Interviewer: The target is a type II toxin-antitoxin system PemK/MazF family toxin from Enterococcus: MQIDKSYVSNRDYRKGEIFEVYFPDDGSFAKFSIKGNHPAVVIQDSSFPRKTVLVVPITGLLDKFGNEKDLIPTDIMLSQTESFLTKDSIMKCEQISVLSRNDLGKRLGMLSSELIFLLDIQLMSVLELQNTVDQIVESEIIKRYGESDEEQGDIA

The starting design is an 85-residue minibinder: KKKKMKKLLRVYRRFSRVFRFIQRAVSGGSSDDEAQKLIDDEDDDDVKYIKKILLKFRNNKEFFFFFIVLLFIKFIDDVVKIINE

Backbone model:
């Protein structure tokens, strides 16, 4: 039950910040989804009052048997210094999750600008946004260079 | 006029094709066999060459960032030249 008045105004966050977060285990057969206490990267700024925040979870590179986990194309590997963690890790960009703003735990650090850029590339891939970006850019090119008053004058 | 429009669309579409490949290749999750299949498309020679470079260095985040910046600079240069014709 959320009744803490500080909820609305207490925590600022920026895109790229890493926090401790708890991801509940709902008992489903969803293998490979992140569960339990994990770091997570915030993927949006707190530029206006909102009650929720989108995050991407981070998990260790090694499984409980010491073997490297299989990576998928949208994963980003993070070194200890890149993530401010005690071990090499994987940012699971496809597992975008929503949290209450007040459920962000301890702040651990901030991704470099380079890593935020790569994260954005992978988020565009996860959300399949490239067709829309192409449409916007191509429409602007057509708008600026596709019709001249001189060219339309030839129609008469 | 429409000649500039056609050139700009061609330049952008080529840049967009390369950028989509970057999105697919950036992770370290692909085996060498899977990565090679990404090149087998009937791309033109310049695009194939760029894809081969990207795949060779796919596990180097600094290289990807640097190479993407160079591709963007080349794209901007091409656009400016067309606009100033």

Where does it sit?

Designer: Its first helix lies along a mostly helical surface, covering target I121, M124, I141 and Y145 and pairing arginines with target D134 and E138. The following loop meets target P73, and helix 4 reaches target E82 and F117. Every structure and binding outcome here is computed, not measured.

Interviewer: Each round edits the best design so far, the parent sequence. My claim is that Y12W/Q23N/V26T/F65W improves on the start. Agree or disagree?

Designer: Disagree; it is predicted to bind far worse. In the parent, binder Y12 hydrogen-bonds to target D134 and binder Q23 to target Q130. Losing the hydroxyl and shortening the amide could break both bonds, but the variant has no reliable placement, and no single replacement can be blamed.

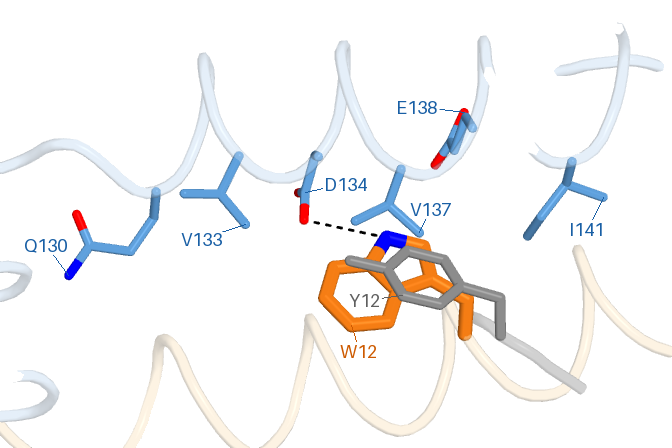
Y12W near target D134, V137 and E138, with the old side chain gray, the new one orange and target residues blue. These views use one predicted model apiece and draw its polar contacts as dashes; a bond that most other predictions lack is treated as absent in the text.

Interviewer: Any binding benefit from K2M/R13K/K61M/I83S?

Designer: None. It's a predicted liability. Binder position 13 loses its salt bridge to target E138. At 61, methionine gives up both the salt bridge to target E82 and a hydrogen bond to the target M77 backbone. These losses probably outweigh the serine's new hydrogen bond to target Y145.

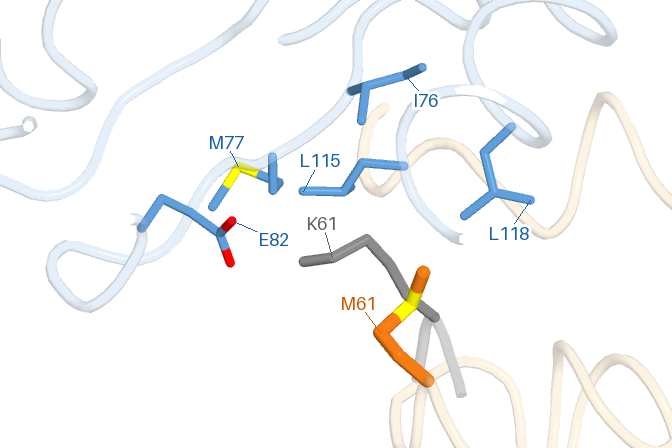
K61M beside target M77, E82 and L118.

Interviewer: I'm deciding whether to order R13Y/Q23E/K61M/I83G. Better or worse than the parent?

Designer: Worse; predicted binding drops sharply, and no dependable complex emerges. Two positive charges that pair with target glutamates disappear while a negative one arrives, which plausibly suits this acidic surface poorly.

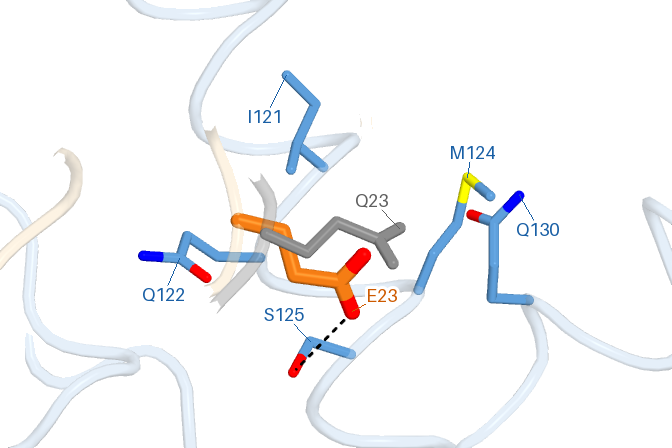
Q23E near target I121, S125 and Q130.

Interviewer: Evaluate K1S/K61R against the parent sequence.

Designer: It probably outperforms the parent, so both replacements carry forward. Arginine keeps lysine's links to target M77 and E82 while leaning on target L115 instead of L118. Binder S1 forms a backbone-to-backbone hydrogen bond with target Y145, and binder V26 picks up target I76 and L118. Either replacement could be responsible.

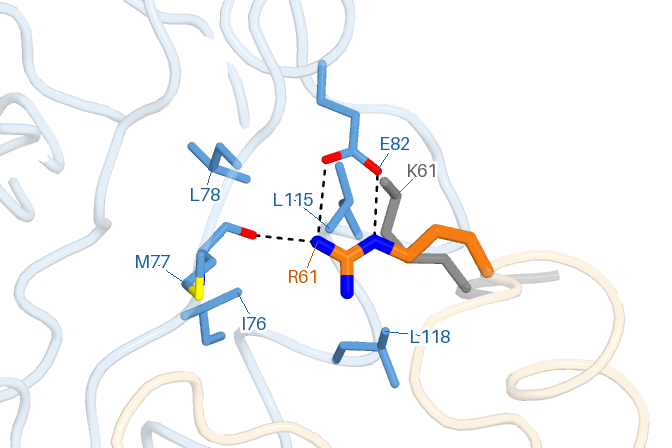
K61R near target M77, E82 and L115, with the old binder laid onto the new pose.

Interviewer: Pick the word for L8A/V26L: stronger or weaker?

Designer: Much weaker, in the prediction. Both sit in helix 1. Alanine still meets target I141 and Y145, though it presumably buries less surface. Leucine at 26 trades target I76 for I121. The contacts alone don't explain so large a drop.

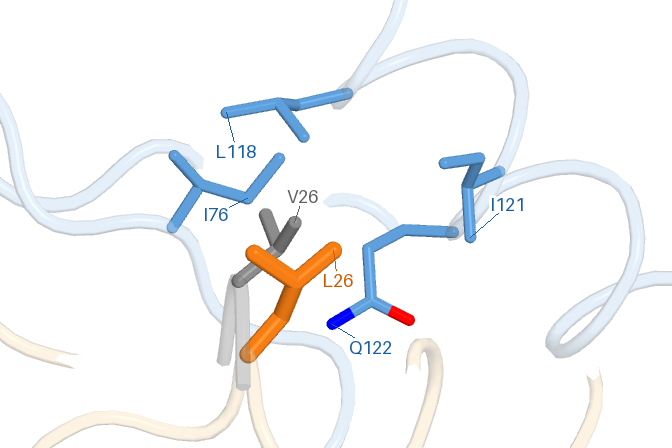
V26L among target I76, L118, I121 and Q122.

Interviewer: Does S27W lose or gain affinity?

Designer: It loses predicted affinity. This loop serine hydrogen-bonds to the backbone of target I72 and P73. Tryptophan rests against that proline but makes neither bond, suggesting that a small hydroxyl suits the exposed backbone better than a large ring.

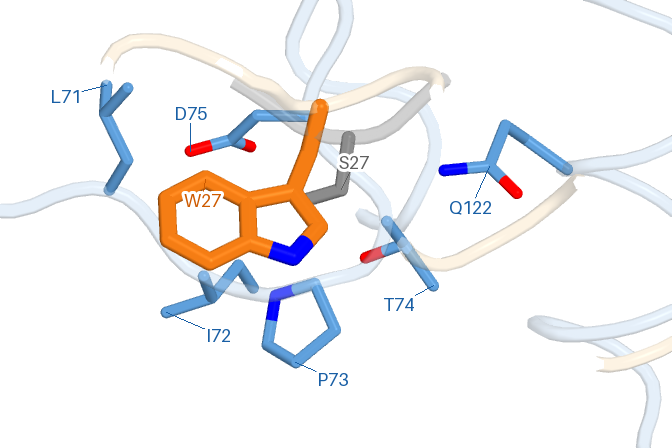
S27W beside target I72, P73 and D75.

Interviewer: I claim F19Y/F64M/F65W/I83L beats the parent. Agree?

Designer: Disagree; modelled binding is far worse. Binder position 64 lets go of target L118, and the unchanged binder V26 loses target I76, L118 and Q122. Tryptophan keeps the old partners at 65, while tyrosine adds target Q130 and leucine settles against target Y145. Those additions apparently cannot offset the loosened packing.

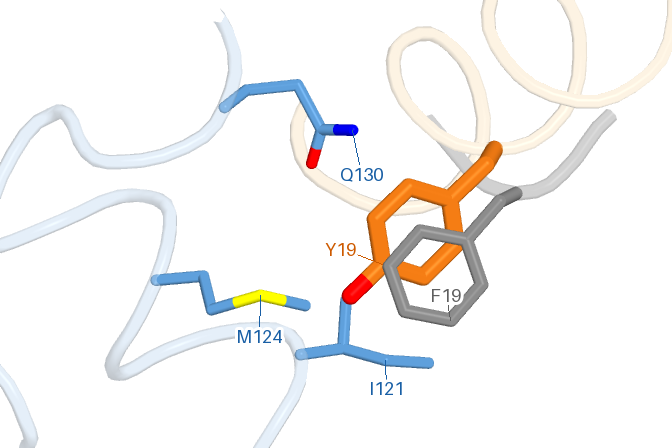
F19Y near target I121, M124 and Q130.

Interviewer: Any benefit from S30V?

Designer: Yes, a predicted benefit, and it joins the parent sequence. Serine at this loop position has no lasting partner, whereas valine lies against target P73. Covering that nonpolar ring likely explains the gain, even though binder V26 loses touch with target Q122.

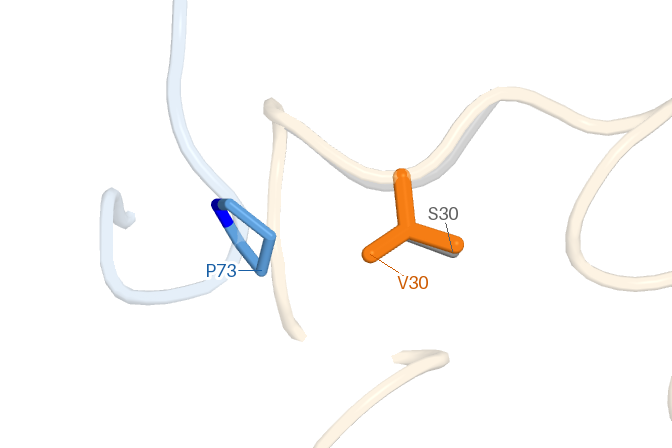
S30V beside target P73.

Interviewer: Suppose I order Q23R. Should I expect better or worse binding?

Designer: Worse; computed binding drops steeply. Glutamine in helix 1 fits against target I121 and S125, with a backbone hydrogen bond to target Q122. Arginine hydrogen-bonds to target S125 but abandons the other two. Binder I22 also loses target I121, and binder S27 its bonds to target I72 and D75, so the longer side chain may displace its neighbours.

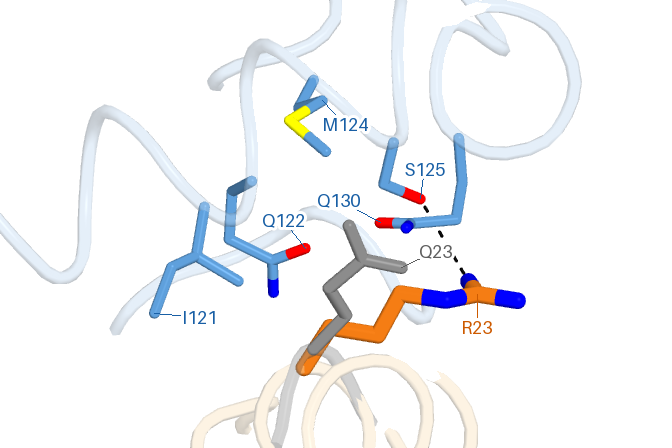
Q23R near target I121, Q122 and S125.

Interviewer: How do you rate L8V/R13K?

Designer: It probably underperforms the parent. Valine holds target I141 but misses target Y145, which binder K4 also loses. Lysine only grazes target E138, again without arginine's salt bridge. Both replacements preserve chemical character while shortening the side chain, so reach seems to matter.

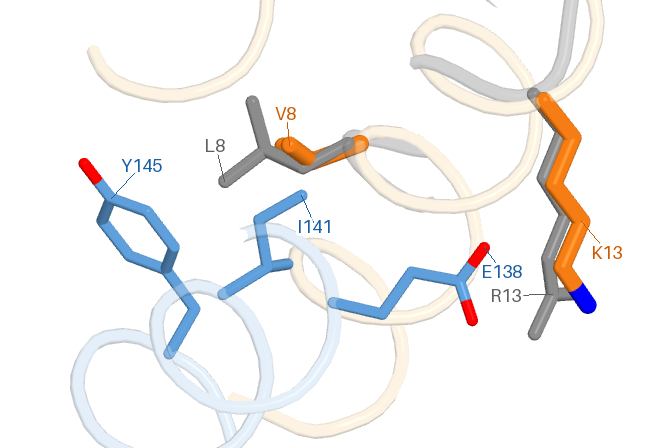
L8V/R13K alongside target E138, I141 and Y145.

Interviewer: R61Q/F64D: stronger or weaker?

Designer: Far weaker by prediction, with no trustworthy docked arrangement. Helix 4 loses the charge that pairs with target E82 and the ring that covers target L118. Placing aspartate beside that leucine is probably costly too, because a carboxylate resists being shielded from water.

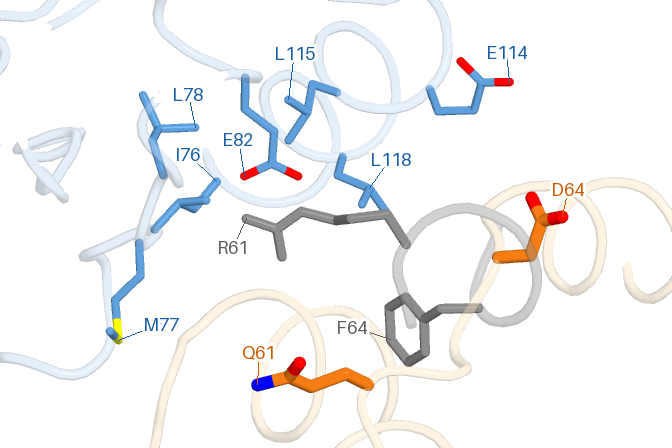
R61Q/F64D near target E82, L115 and L118, with the variant laid onto the earlier design's pose.

Interviewer: Does L9H/R24K/G28I/F72L gain affinity or lose it?

Designer: It is expected to lose a great deal. In the parent, binder L9 sits against target E138 and I141, and binder G28 shares a backbone hydrogen bond with target D75. The other two positions only brush the target. A more polar residue at 9 or a branched one at 28 might disturb the fit, but the modelled complex is too uncertain to say.

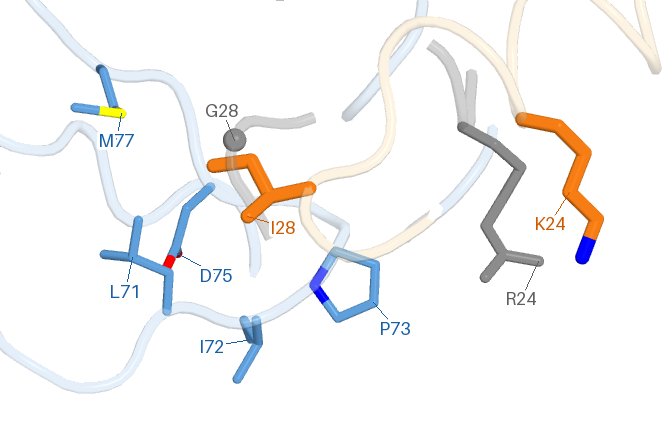
R24K/G28I near target P73, D75 and M77.

Interviewer: My claim is that L8Y/R20D/R24A/F65H is the better binder. Agree or disagree?

Designer: Disagree; it is predicted to bind far worse, and its position is unresolved. Binder R20 normally hydrogen-bonds to target N131 and forms a salt bridge with target D134, which aspartate would likely repel. The nonpolar contacts at 8 and 65 are altered too, so the charge reversal is only one suspect.

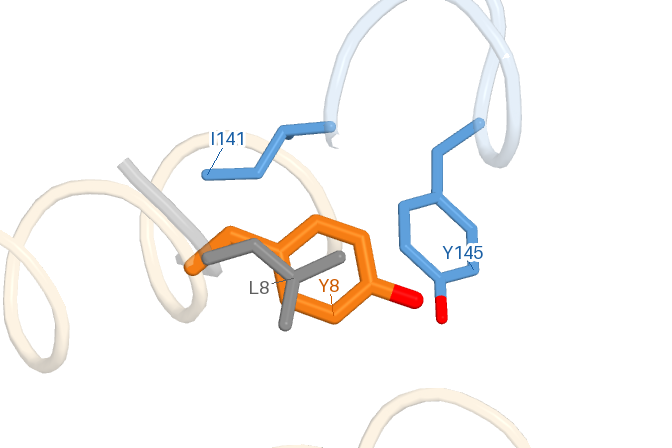
L8Y beside target I141 and Y145.

Interviewer: Is there any benefit from L8Y/R61N?

Designer: None. It's a large predicted liability, again without a credible placement. Tyrosine may crowd target I141 and Y145, where leucine fits, while asparagine is uncharged and probably too short to span target M77 and E82.

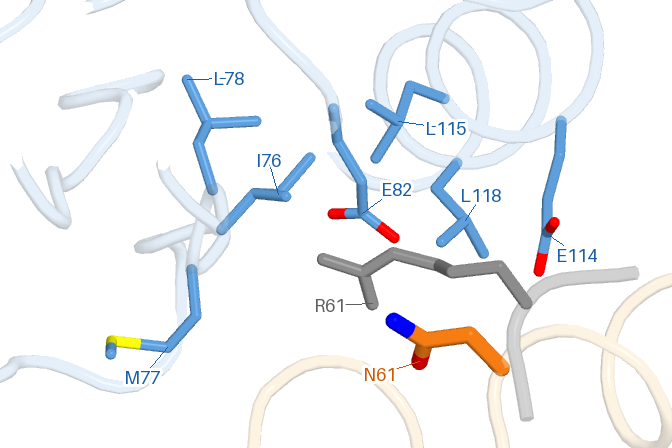
R61N near target M77, E82 and L115.

Interviewer: If I order R20D/R61Y, is that a better or worse prospect?

Designer: Worse; expected binding falls a long way. The replacements remove the arginines that pair with target D134 and E82, one from each contacting helix. Losing both anchors is a reasonable explanation, though there is no reliable structure to confirm it.

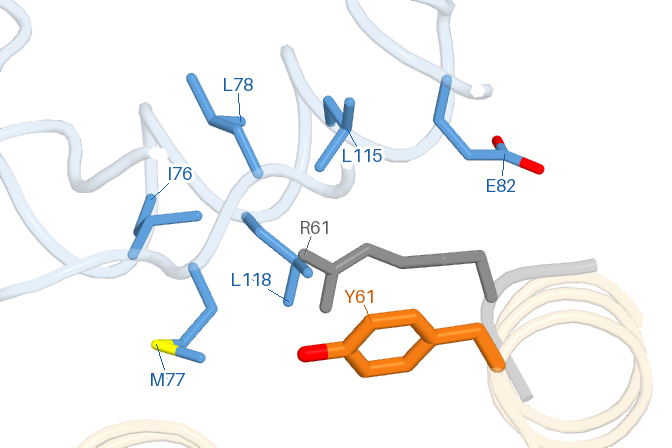
R61Y near target M77, E82 and L118.

Interviewer: Evaluate S1L/Q23L/R24V/V30I.

Designer: It probably underperforms the parent by a wide margin. Binder position 1 exchanges its backbone bond with target Y145 for packing. Leucine at 23 shifts from target I121 and Q122 toward Q130, and positions 24 and 30 no longer engage target P73. Binder S27 loses its bonds to target I72 and P73, and binder V26 leaves target L118. Added hydrophobicity seems a poor substitute for fit.

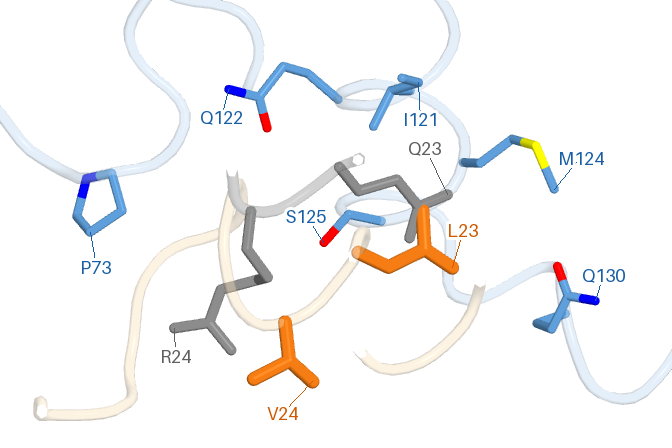
Q23L/R24V near target P73, Q122, S125 and Q130.

Interviewer: Choose a word for V26I/G28P/F57Y/F65I: stronger or weaker?

Designer: Stronger, as modelled, and all four carry forward. Isoleucine at 26 touches target I76 and I121 as well as L118. Proline exchanges glycine's backbone bond with target D75 for packing against target L71, I76 and M77, and may stiffen the loop. Isoleucine at 65 keeps target E114 and F117 and adds L118, which binder R61 now reaches too. Position 57, in helix 3, has no steady partner before or after. Fuller nonpolar packing is the likely reason, but the credit can't be divided.

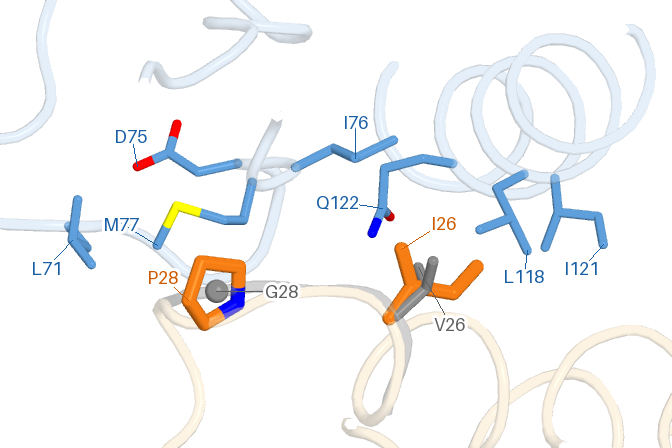
V26I/G28P among target L71, I76, M77, L118 and I121.

Interviewer: Does I26D/R61A lose or gain affinity against that parent?

Designer: It loses predicted affinity heavily. Aspartate hydrogen-bonds to target Q122 but leaves the patch of target I76, L118 and I121. Alanine retains none of arginine's contacts. Binder R24 also loses bonds to target Q122 and S125, and binder S27 to target D75, suggesting that the disturbance spreads.

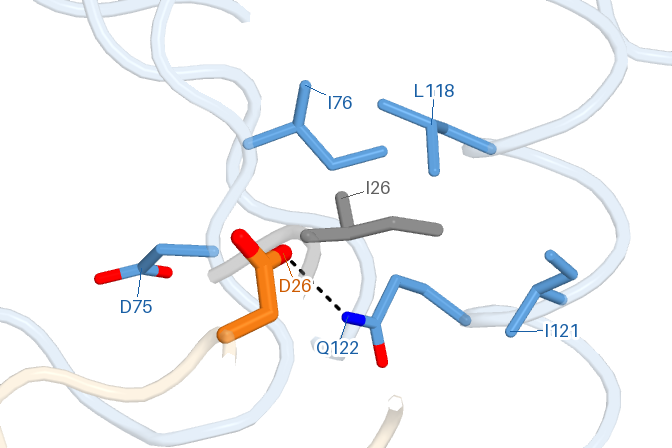
I26D near target I76, L118, I121 and Q122.

Interviewer: Which design comes out best overall?

Designer: The one carrying K1S/V26I/G28P/S30V/F57Y/K61R/F65I. It has a confidently modelled interface and is predicted to bind far better than the start. Its sequence is: SKKKMKKLLRVYRRFSRVFRFIQRAISPGVSDDEAQKLIDDEDDDDVKYIKKILLKYRNNREFFIFFIVLLFIKFIDDVVKIINE

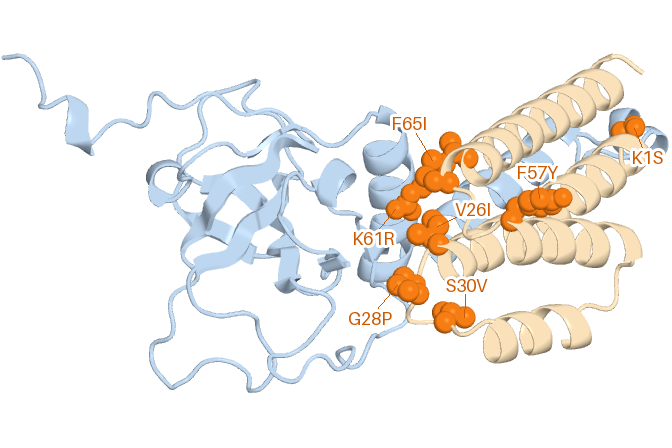
The whole final complex, with the target pale blue, the binder pale orange and side chains that differ from the start as orange spheres.

Interviewer: What does this target want from a binder?

Designer: The predictions favor close nonpolar packing held between long, positive side chains. Binder R13, R20 and R61 pair with target E138, D134 and E82 respectively, and binder Y12 and S16 add hydrogen bonds to target D134. Binder M5, L8 and L9 cover the region around target I141 and Y145, while binder F19 covers target I121 and M124.

Around the loop, they favor glutamine at 23, serine at 27 to bond with the target backbone, and valine at 30 against target P73. Each of those has support from a single replacement. Binder I26, P28 and I65 are favored as a group, filling the nonpolar surface around target I76 and L118.

They argue against arginine at 23 and tryptophan at 27. With less certainty, because those replacements come in combinations, they also argue against shortening or neutralizing the salt-bridging arginines, resizing the leucine at 8, and putting acidic side chains at 20, 23, 26 or 64.